The target is the bacterial immunity protein Imm1.

Target sequence: MAHTMKAYWQDLEDVVESSAARDLTLNEALNHWADGRGVQGNFFGLIDEEDYTVQFFFIDGIPDDVDDARFLQIVAVDFPVPARGGSFTVVITIGESSAWIEKAFAIGANHEHYAGLEFEPW

Starting minibinder sequence: MKKDEIVKVAETNKSYKLFKKAMEAIEKMDAKELEELREKLRSKPKNPHPQMYFFFFVISQRLKSQ

Here is the predicted structure of the unmutated complex.
Amino acid sequence: MAHTMKAYWQDLEDVVESSAARDLTLNEALNHWADGRGVQGNFFGLIDEEDYTVQFFFIDGIPDDVDDARFLQIVAVDFPVPARGGSFTVVITIGESSAWIEKAFAIGANHEHYAGLEFEPW
Amino acid sequence: MKKDEIVKVAETNKSYKLFKKAMEAIEKMDAKELEELREKLRSKPKNPHPQMYFFFFVISQRLKSQ
């Protein structure tokens, strides 16, 4: 049985809320993220077995005139930590996103296991 | 769009159209208005919805750039 994480998302009007998150395999998650539209506010979230959460959201939309969107640094990786009243975040390129999703499937979504994050209070 | 409506969009919205209208309103806010919106968002349930995290991120980035 393939390893899964609970996933939720917004891809324009295609929405799955976190309260109704669906089990996805790694390949399903990677395909879903790759197939989603790169428009401001779209997001994809993953919840691990310990209920830690990481989400990926477009802070901006992909411009019409860009040659290779993979180099655009417009994805925020966000680990919400309600007990701290804030999130641990980093802004990455679109191209880097798949490696972060792969890592979340490999080691979960606890921000303590990730480097390079900045705390943003809510 | 008024701040209370933006908060409702952050909590319950399933419409991308309403999300974009909320973002347009946020983009026009000055620092005082952004602080007031953030305080309204902070008064919400202990497990914020995903769109609330996005709005918190946007507000924080805007305030840092002031």

Every structure here, like every gain, loss or tie, is a computational estimate rather than a measurement.

The first trial swaps the binder's phenylalanine 54 to tryptophan, in helix 4, where the original ring rests against the target's Gly41 and Phe57. The design comes out behind in the prediction, so the starting sequence remains the incumbent. Tryptophan reaches the same partners, but the binder's Phe19 and Tyr53 lose touch with target Gln40 and Gln55, respectively. The larger ring may nudge its surroundings out of place.

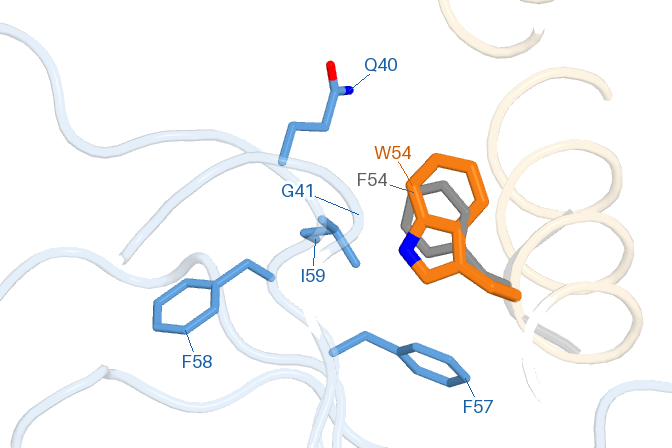
Phenylalanine 54 (gray) to tryptophan (orange), with target residues Gln40, Gly41, Phe57, Phe58 and Ile59 in blue. Here and below, any dashes link polar atoms that lie close in one sampled model; some don't hold up in repeat predictions, and the text doesn't count them.

Next comes arginine 38 to lysine, in binder helix 3, where the arginine leans on the target's Trp122. Predicted binding is about the same, and arginine stays. Lysine still meets Trp122 and adds a hydrogen bond to the backbone of target Pro121. Losses elsewhere, including the bond from binder Ser60 to target Glu120, may cancel that gain.

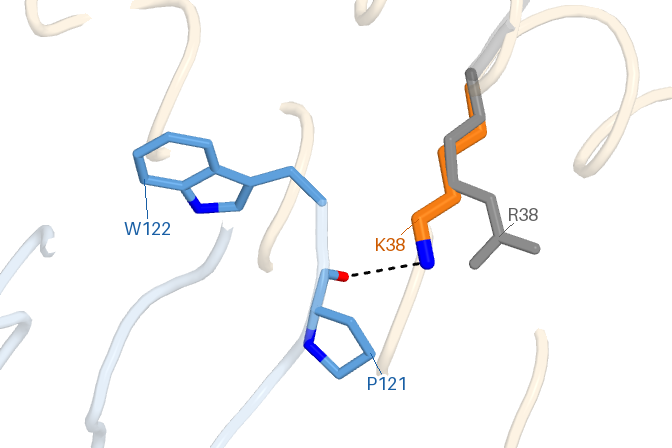
Arginine 38 to lysine, beside the target's Pro121 and Trp122.

The third trial changes lysine 14 to arginine, at a binder loop position that forms a salt bridge with target Glu17. The swap is computed to be neutral and is not kept. Arginine makes the same bridge, suggesting that either positive side chain can serve.

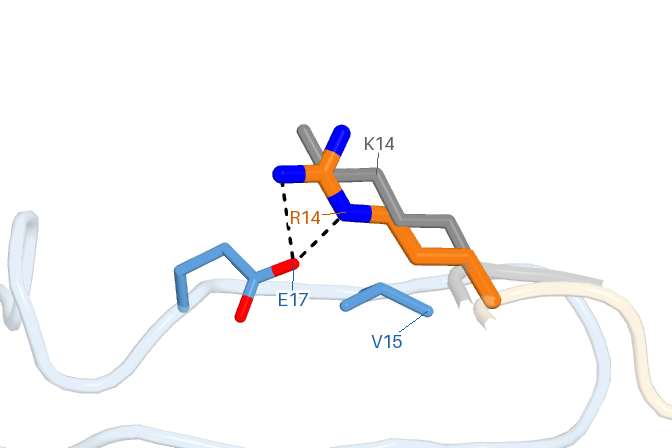
Lysine 14 to arginine, with target Val15 and Glu17.

The fourth trial combines tyrosine 16 to isoleucine, phenylalanine 56 to methionine and serine 60 to tryptophan. In binder helix 2, Tyr16 nestles against the target's Leu12 and Val39 and makes backbone-mediated hydrogen bonds with its Glu13 and Gln40. In helix 4, Phe56 touches target Trp122, and Ser60 bonds to target Glu120. The modelled interface deteriorates sharply, and the set is dropped. The binder can no longer be placed reliably on the target, so there are no new contacts to interpret, and no single swap can be blamed.

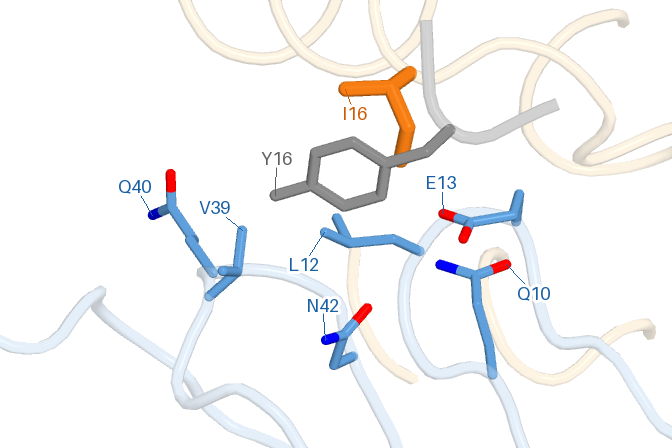
Tyrosine 16 to isoleucine, with target Gln10, Leu12, Glu13, Val39, Gln40 and Asn42.

The fifth trial takes tyrosine 53 to histidine, replacing a helix 4 ring that lies against the target's Gln55, Pro80 and Trp122. This design is predicted to bind more tightly and becomes the incumbent. Histidine keeps the Pro80 and Trp122 contacts, hydrogen-bonds to Gln55 and also meets target Phe57. A compact ring with polar nitrogens seems to suit a site that mixes an amide with nonpolar surfaces. Among other shifts, binder Met23 now reaches target Gln40.

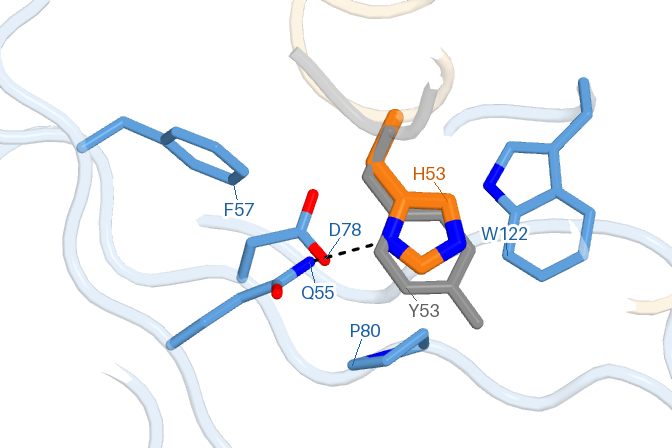
Tyrosine 53 to histidine, among target Gln55, Phe57, Asp78, Pro80 and Trp122.

Proline 48 to alanine, phenylalanine 56 to methionine and serine 60 to threonine arrive together in the sixth trial. The binder's loop proline and Phe56 both touch target Trp122, while Ser60 bonds to target Glu120. The combination is computed to be strongly unfavorable and is discarded. Alanine has no lasting contact, methionine stays on Trp122, and threonine only grazes Glu120. Looser packing around Trp122 is a plausible cause, though this trial cannot separate the swaps.

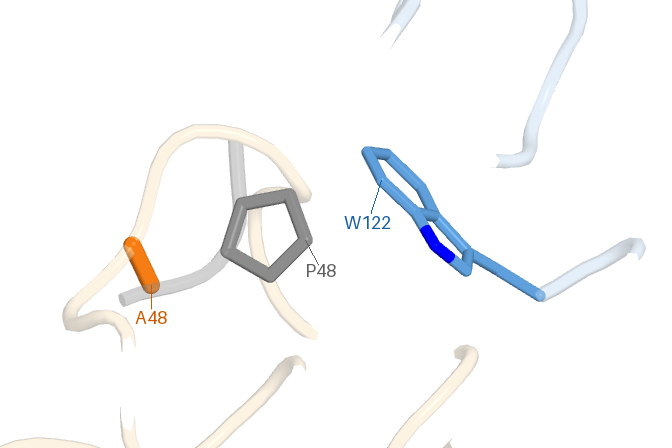
Proline 48 to alanine, near the target's Trp122.

The seventh trial turns glutamine 51 to arginine, in helix 4, where the glutamine hydrogen-bonds to target Gln10. The modelled interface improves, and Arg51 joins His53 in the incumbent. Arginine preserves that bond, adds a salt bridge to target Glu17 and lies against target Phe43. Its length and charge probably let it serve polar and aromatic neighbors at once. Binder Met23 also gains contact with target Gly41, and binder Glu27 bonds to target Gln40.

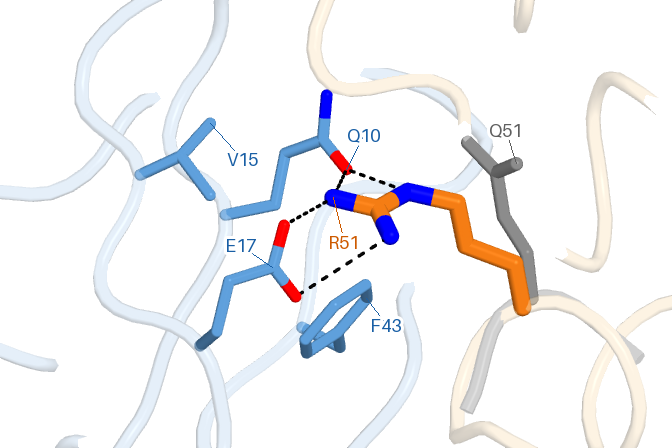
Glutamine 51 to arginine, with target Gln10, Val15, Glu17 and Phe43.

In the eighth trial the swap is phenylalanine 54 to leucine, replacing the ring that covers target Gly41 and Phe57. The result is predicted to bind much more weakly, so phenylalanine stays. Leucine reaches Phe57 but not Gly41, and binder Arg51 loses its salt bridge. Glycine leaves backbone exposed for a flat ring to lie on, and since tryptophan also fell behind, the site appears to select for size as well as shape.

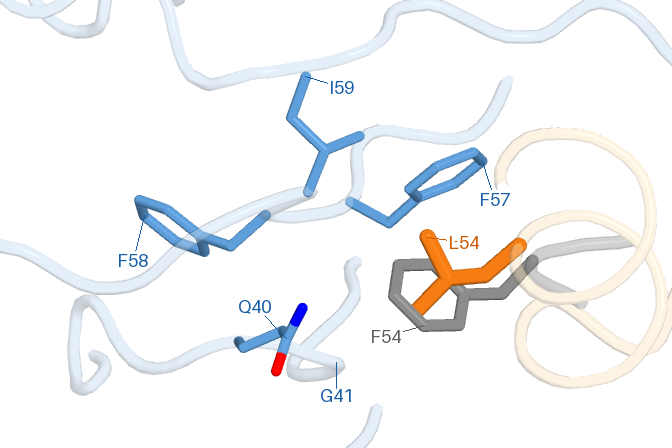
Phenylalanine 54 to leucine, facing target Gln40, Gly41, Phe57, Phe58 and Ile59.

The ninth trial changes proline 45 to methionine, at a binder loop position with no consistent target contact. The prediction comes out about level, and the incumbent stands. Methionine reaches target Trp122, but the binder's hydrogen bonds from Glu27 and Ser60 disappear, so the added packing may be offset elsewhere.

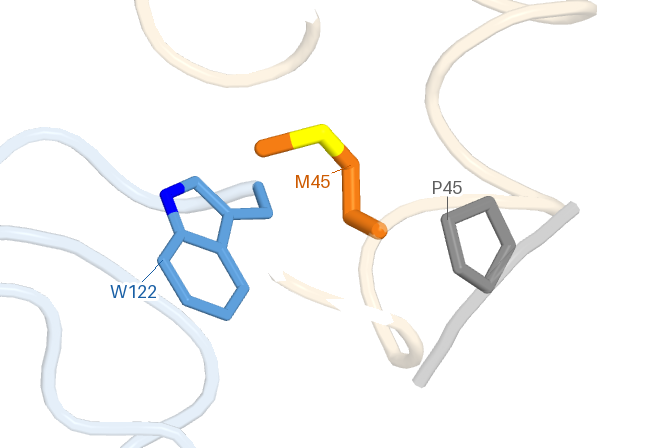
Proline 45 to methionine near target Trp122, with the old binder superimposed on the new pose.

Histidine 53 to phenylalanine is the tenth trial. The histidine bonds to target Gln55 and touches the target's Phe57, Pro80 and Trp122. The variant comes out far behind in the prediction and is set aside. Phenylalanine sits against Gln55, Pro80 and Trp122, much as tyrosine did, without the hydrogen bond or the Phe57 contact. Both larger rings trail histidine, which suggests that its size and well-placed nitrogen matter more than aromatic character alone.

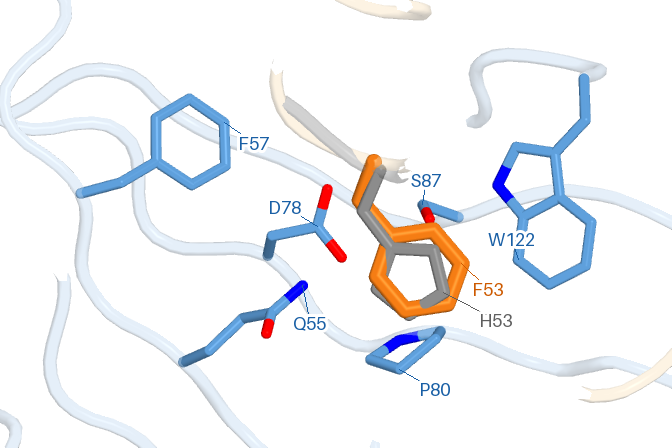
Histidine 53 to phenylalanine, among target Gln55, Phe57, Asp78, Pro80, Ser87 and Trp122.

The eleventh trial swaps arginine 42 to lysine in helix 3. The arginine rests on target Trp122 and hydrogen-bonds to its backbone. The change is computed to be unfavorable, and arginine is retained. Lysine keeps the packing but loses the bond, and target Glu17 trades its salt bridge from binder Arg51 to Lys14. Positive charge alone seems insufficient here, perhaps because arginine reaches farther and offers more hydrogen-bond donors.

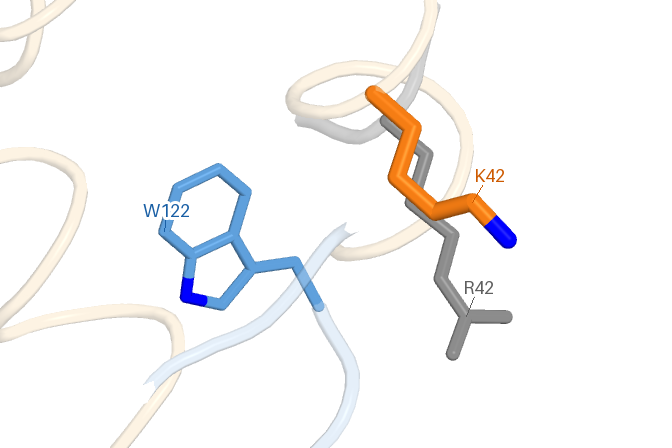
Arginine 42 to lysine, beside target Trp122.

The twelfth trial takes proline 50 to alanine, early in helix 4, where the proline ring fits against the target's Tyr8 and Phe43. The design is predicted to bind more weakly and is not carried forward. Alanine touches only Phe43, which binder Arg51 no longer contacts. Proline often pairs well with aromatic faces, and a lone methyl group is probably too small to span this patch.

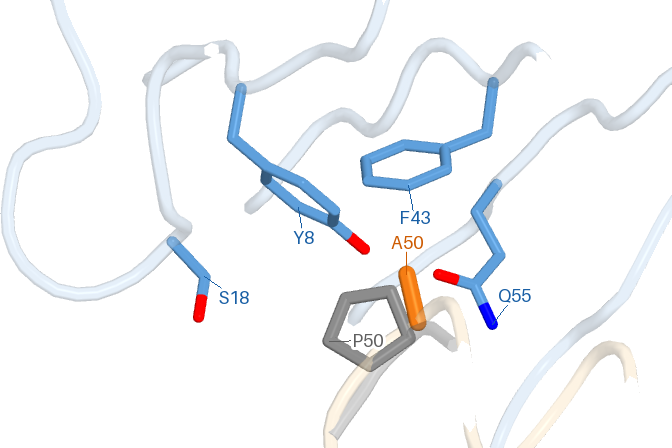
Proline 50 to alanine, with target Tyr8, Ser18, Phe43 and Gln55.

The thirteenth trial groups histidine 49 to threonine, phenylalanine 57 to isoleucine and serine 60 to threonine. The binder's loop residue His49 only brushes target Glu17. In helix 4, its Phe57 contacts target Ile59, Ala76 and Thr89, and its Ser60 bonds to target Glu120. The trio comes out ahead in the prediction, and all three enter the incumbent. Thr49 has no persistent partner, Ile57 settles against the target's Phe57, Ala76 and Asp78, and Thr60 rests against Glu120. The branched isoleucine may fit these target strands better, but the credit cannot be divided among the swaps.

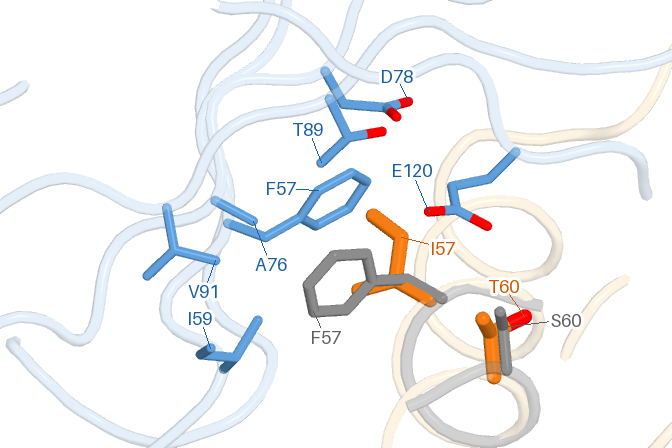
Phenylalanine 57 to isoleucine and serine 60 to threonine, with target Phe57, Ile59, Ala76, Asp78, Thr89, Val91 and Glu120.

The fourteenth trial makes lysine 2 to threonine near the binder's N-terminus, lysine 20 to glutamate in helix 2 and isoleucine 59 to valine in helix 4. Lys20 skims target Gln40, and the others have no regular contact. The modelled interface deteriorates badly, leaving the incumbent in place. None of the new residues engages the target, so their own contacts do not explain the drop. Binder Tyr16, however, loses its hydrogen bonds to target Glu13 and Gln40. Removing positive charge may also be costly against this acidic target.

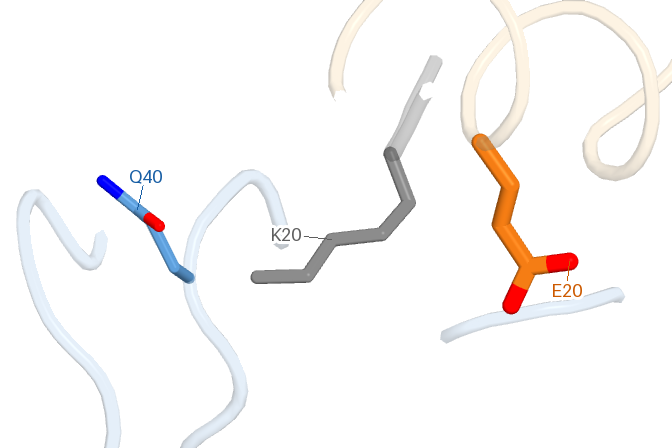
Lysine 20 to glutamate, near target Gln40.

The fifteenth trial joins lysine 20 to glutamate with methionine 23 to leucine and phenylalanine 56 to leucine. In helix 2, Lys20 lightly touches target Gln40, and Met23 spans target Gln40 and Gly41, while Phe56 in helix 4 meets target Trp122. Together the swaps are computed to be highly unfavorable, and none is kept. Glu20 finds no stable partner, Leu23 reaches only Gln40, and Leu56 remains on Trp122. Binder Ile57 loses some packing, and Lys64 loses its bridge to target Glu118. Reversed charge, shorter reach and a missing ring could each contribute.

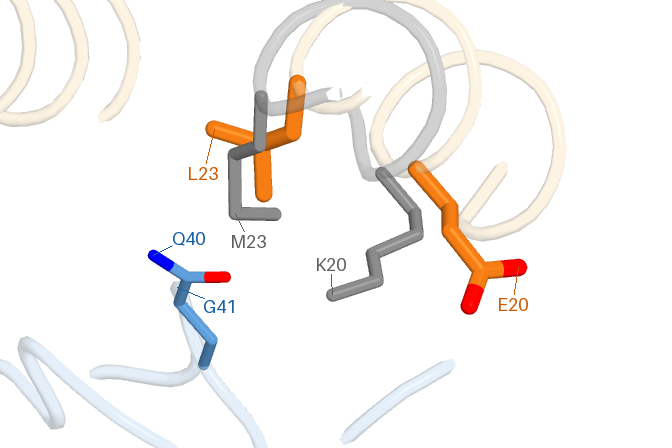
Methionine 23 to leucine and lysine 20 to glutamate, with target Gln40 and Gly41.

In the sixteenth trial, phenylalanine 56 to methionine appears alone, replacing the ring beside target Trp122. The design is predicted to bind far more weakly, and Phe56 stays. Methionine still touches Trp122, and only the contact from binder Met23 to target Gly41 vanishes, so the contacts explain little. A rigid ring may pair with tryptophan better than a flexible chain does. This swap could also account for part of the losses in the fourth and sixth trials.

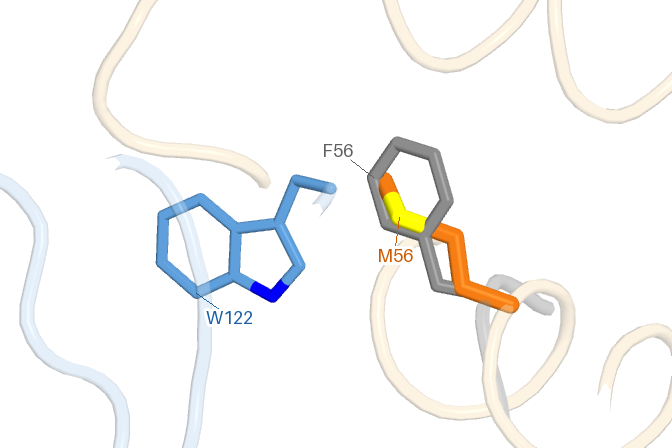
Phenylalanine 56 to methionine, next to target Trp122.

The seventeenth trial changes arginine 51 to asparagine, where the arginine engages the target's Gln10, Glu17 and Phe43. It comes out far behind in the prediction, and the incumbent holds. Asparagine makes only glancing contact with Gln10 and Phe43 and cannot form the salt bridge. With glutamine also trailing arginine, the position seems to reward both reach and positive charge.

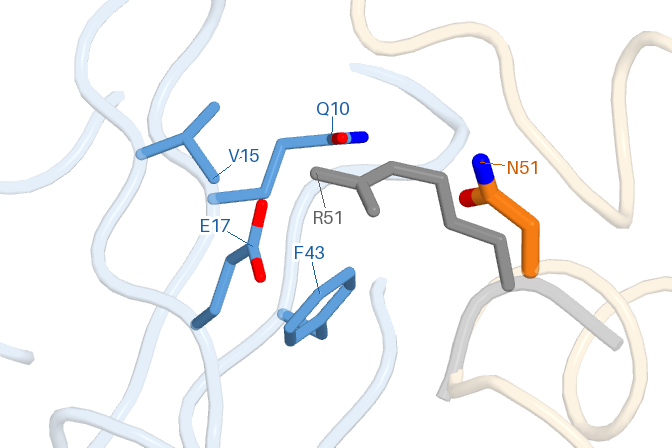
Arginine 51 to asparagine, with target Gln10, Val15, Glu17 and Phe43.

The best design overall is the one from the thirteenth trial, carrying Thr49, Arg51, His53, Ile57 and Thr60. It is predicted to bind much more tightly than the starting design, and its interface is modelled with confidence.

Final sequence: MKKDEIVKVAETNKSYKLFKKAMEAIEKMDAKELEELREKLRSKPKNPTPRMHFFFIVITQRLKSQ

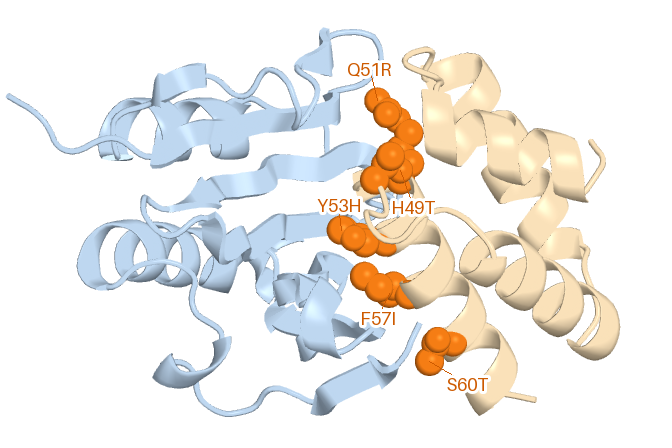
The final complex, with the target in pale blue, the binder in pale orange and side chains that differ from the start as orange spheres.

Against Imm1, the predictions favor a binder that lays helix 4 across the target's strands with closely fitted side chains. They prefer proline at 50 against target Tyr8 and Phe43, and a long, positive arginine at 51 for target Gln10 and Glu17. Position 53 does best with a small ring that can hydrogen-bond to target Gln55, and position 54 with phenylalanine over target Gly41 and Phe57. The binder's Ile57 and Thr60 extend this face, though they are supported only as a group with Thr49, and its Lys64 pairs with target Glu118 and Glu120.

At one edge, the target's Trp122 is best served by an aromatic ring at binder position 56 and an arginine at 42 that bonds to its backbone. At another, binder Tyr16 and Met23 cover the region around target Leu12 and Gln40, although neither is tested alone. Binder positions 14 and 38 accept lysine or arginine, and 45 tolerates methionine. The predictions argue against resizing the binder's Phe54, enlarging His53, shortening Arg42 or Arg51, or removing the rings of Pro50 and Phe56. More tentatively, they discourage making the binder more negative, since both designs with glutamate at 20 fall far behind.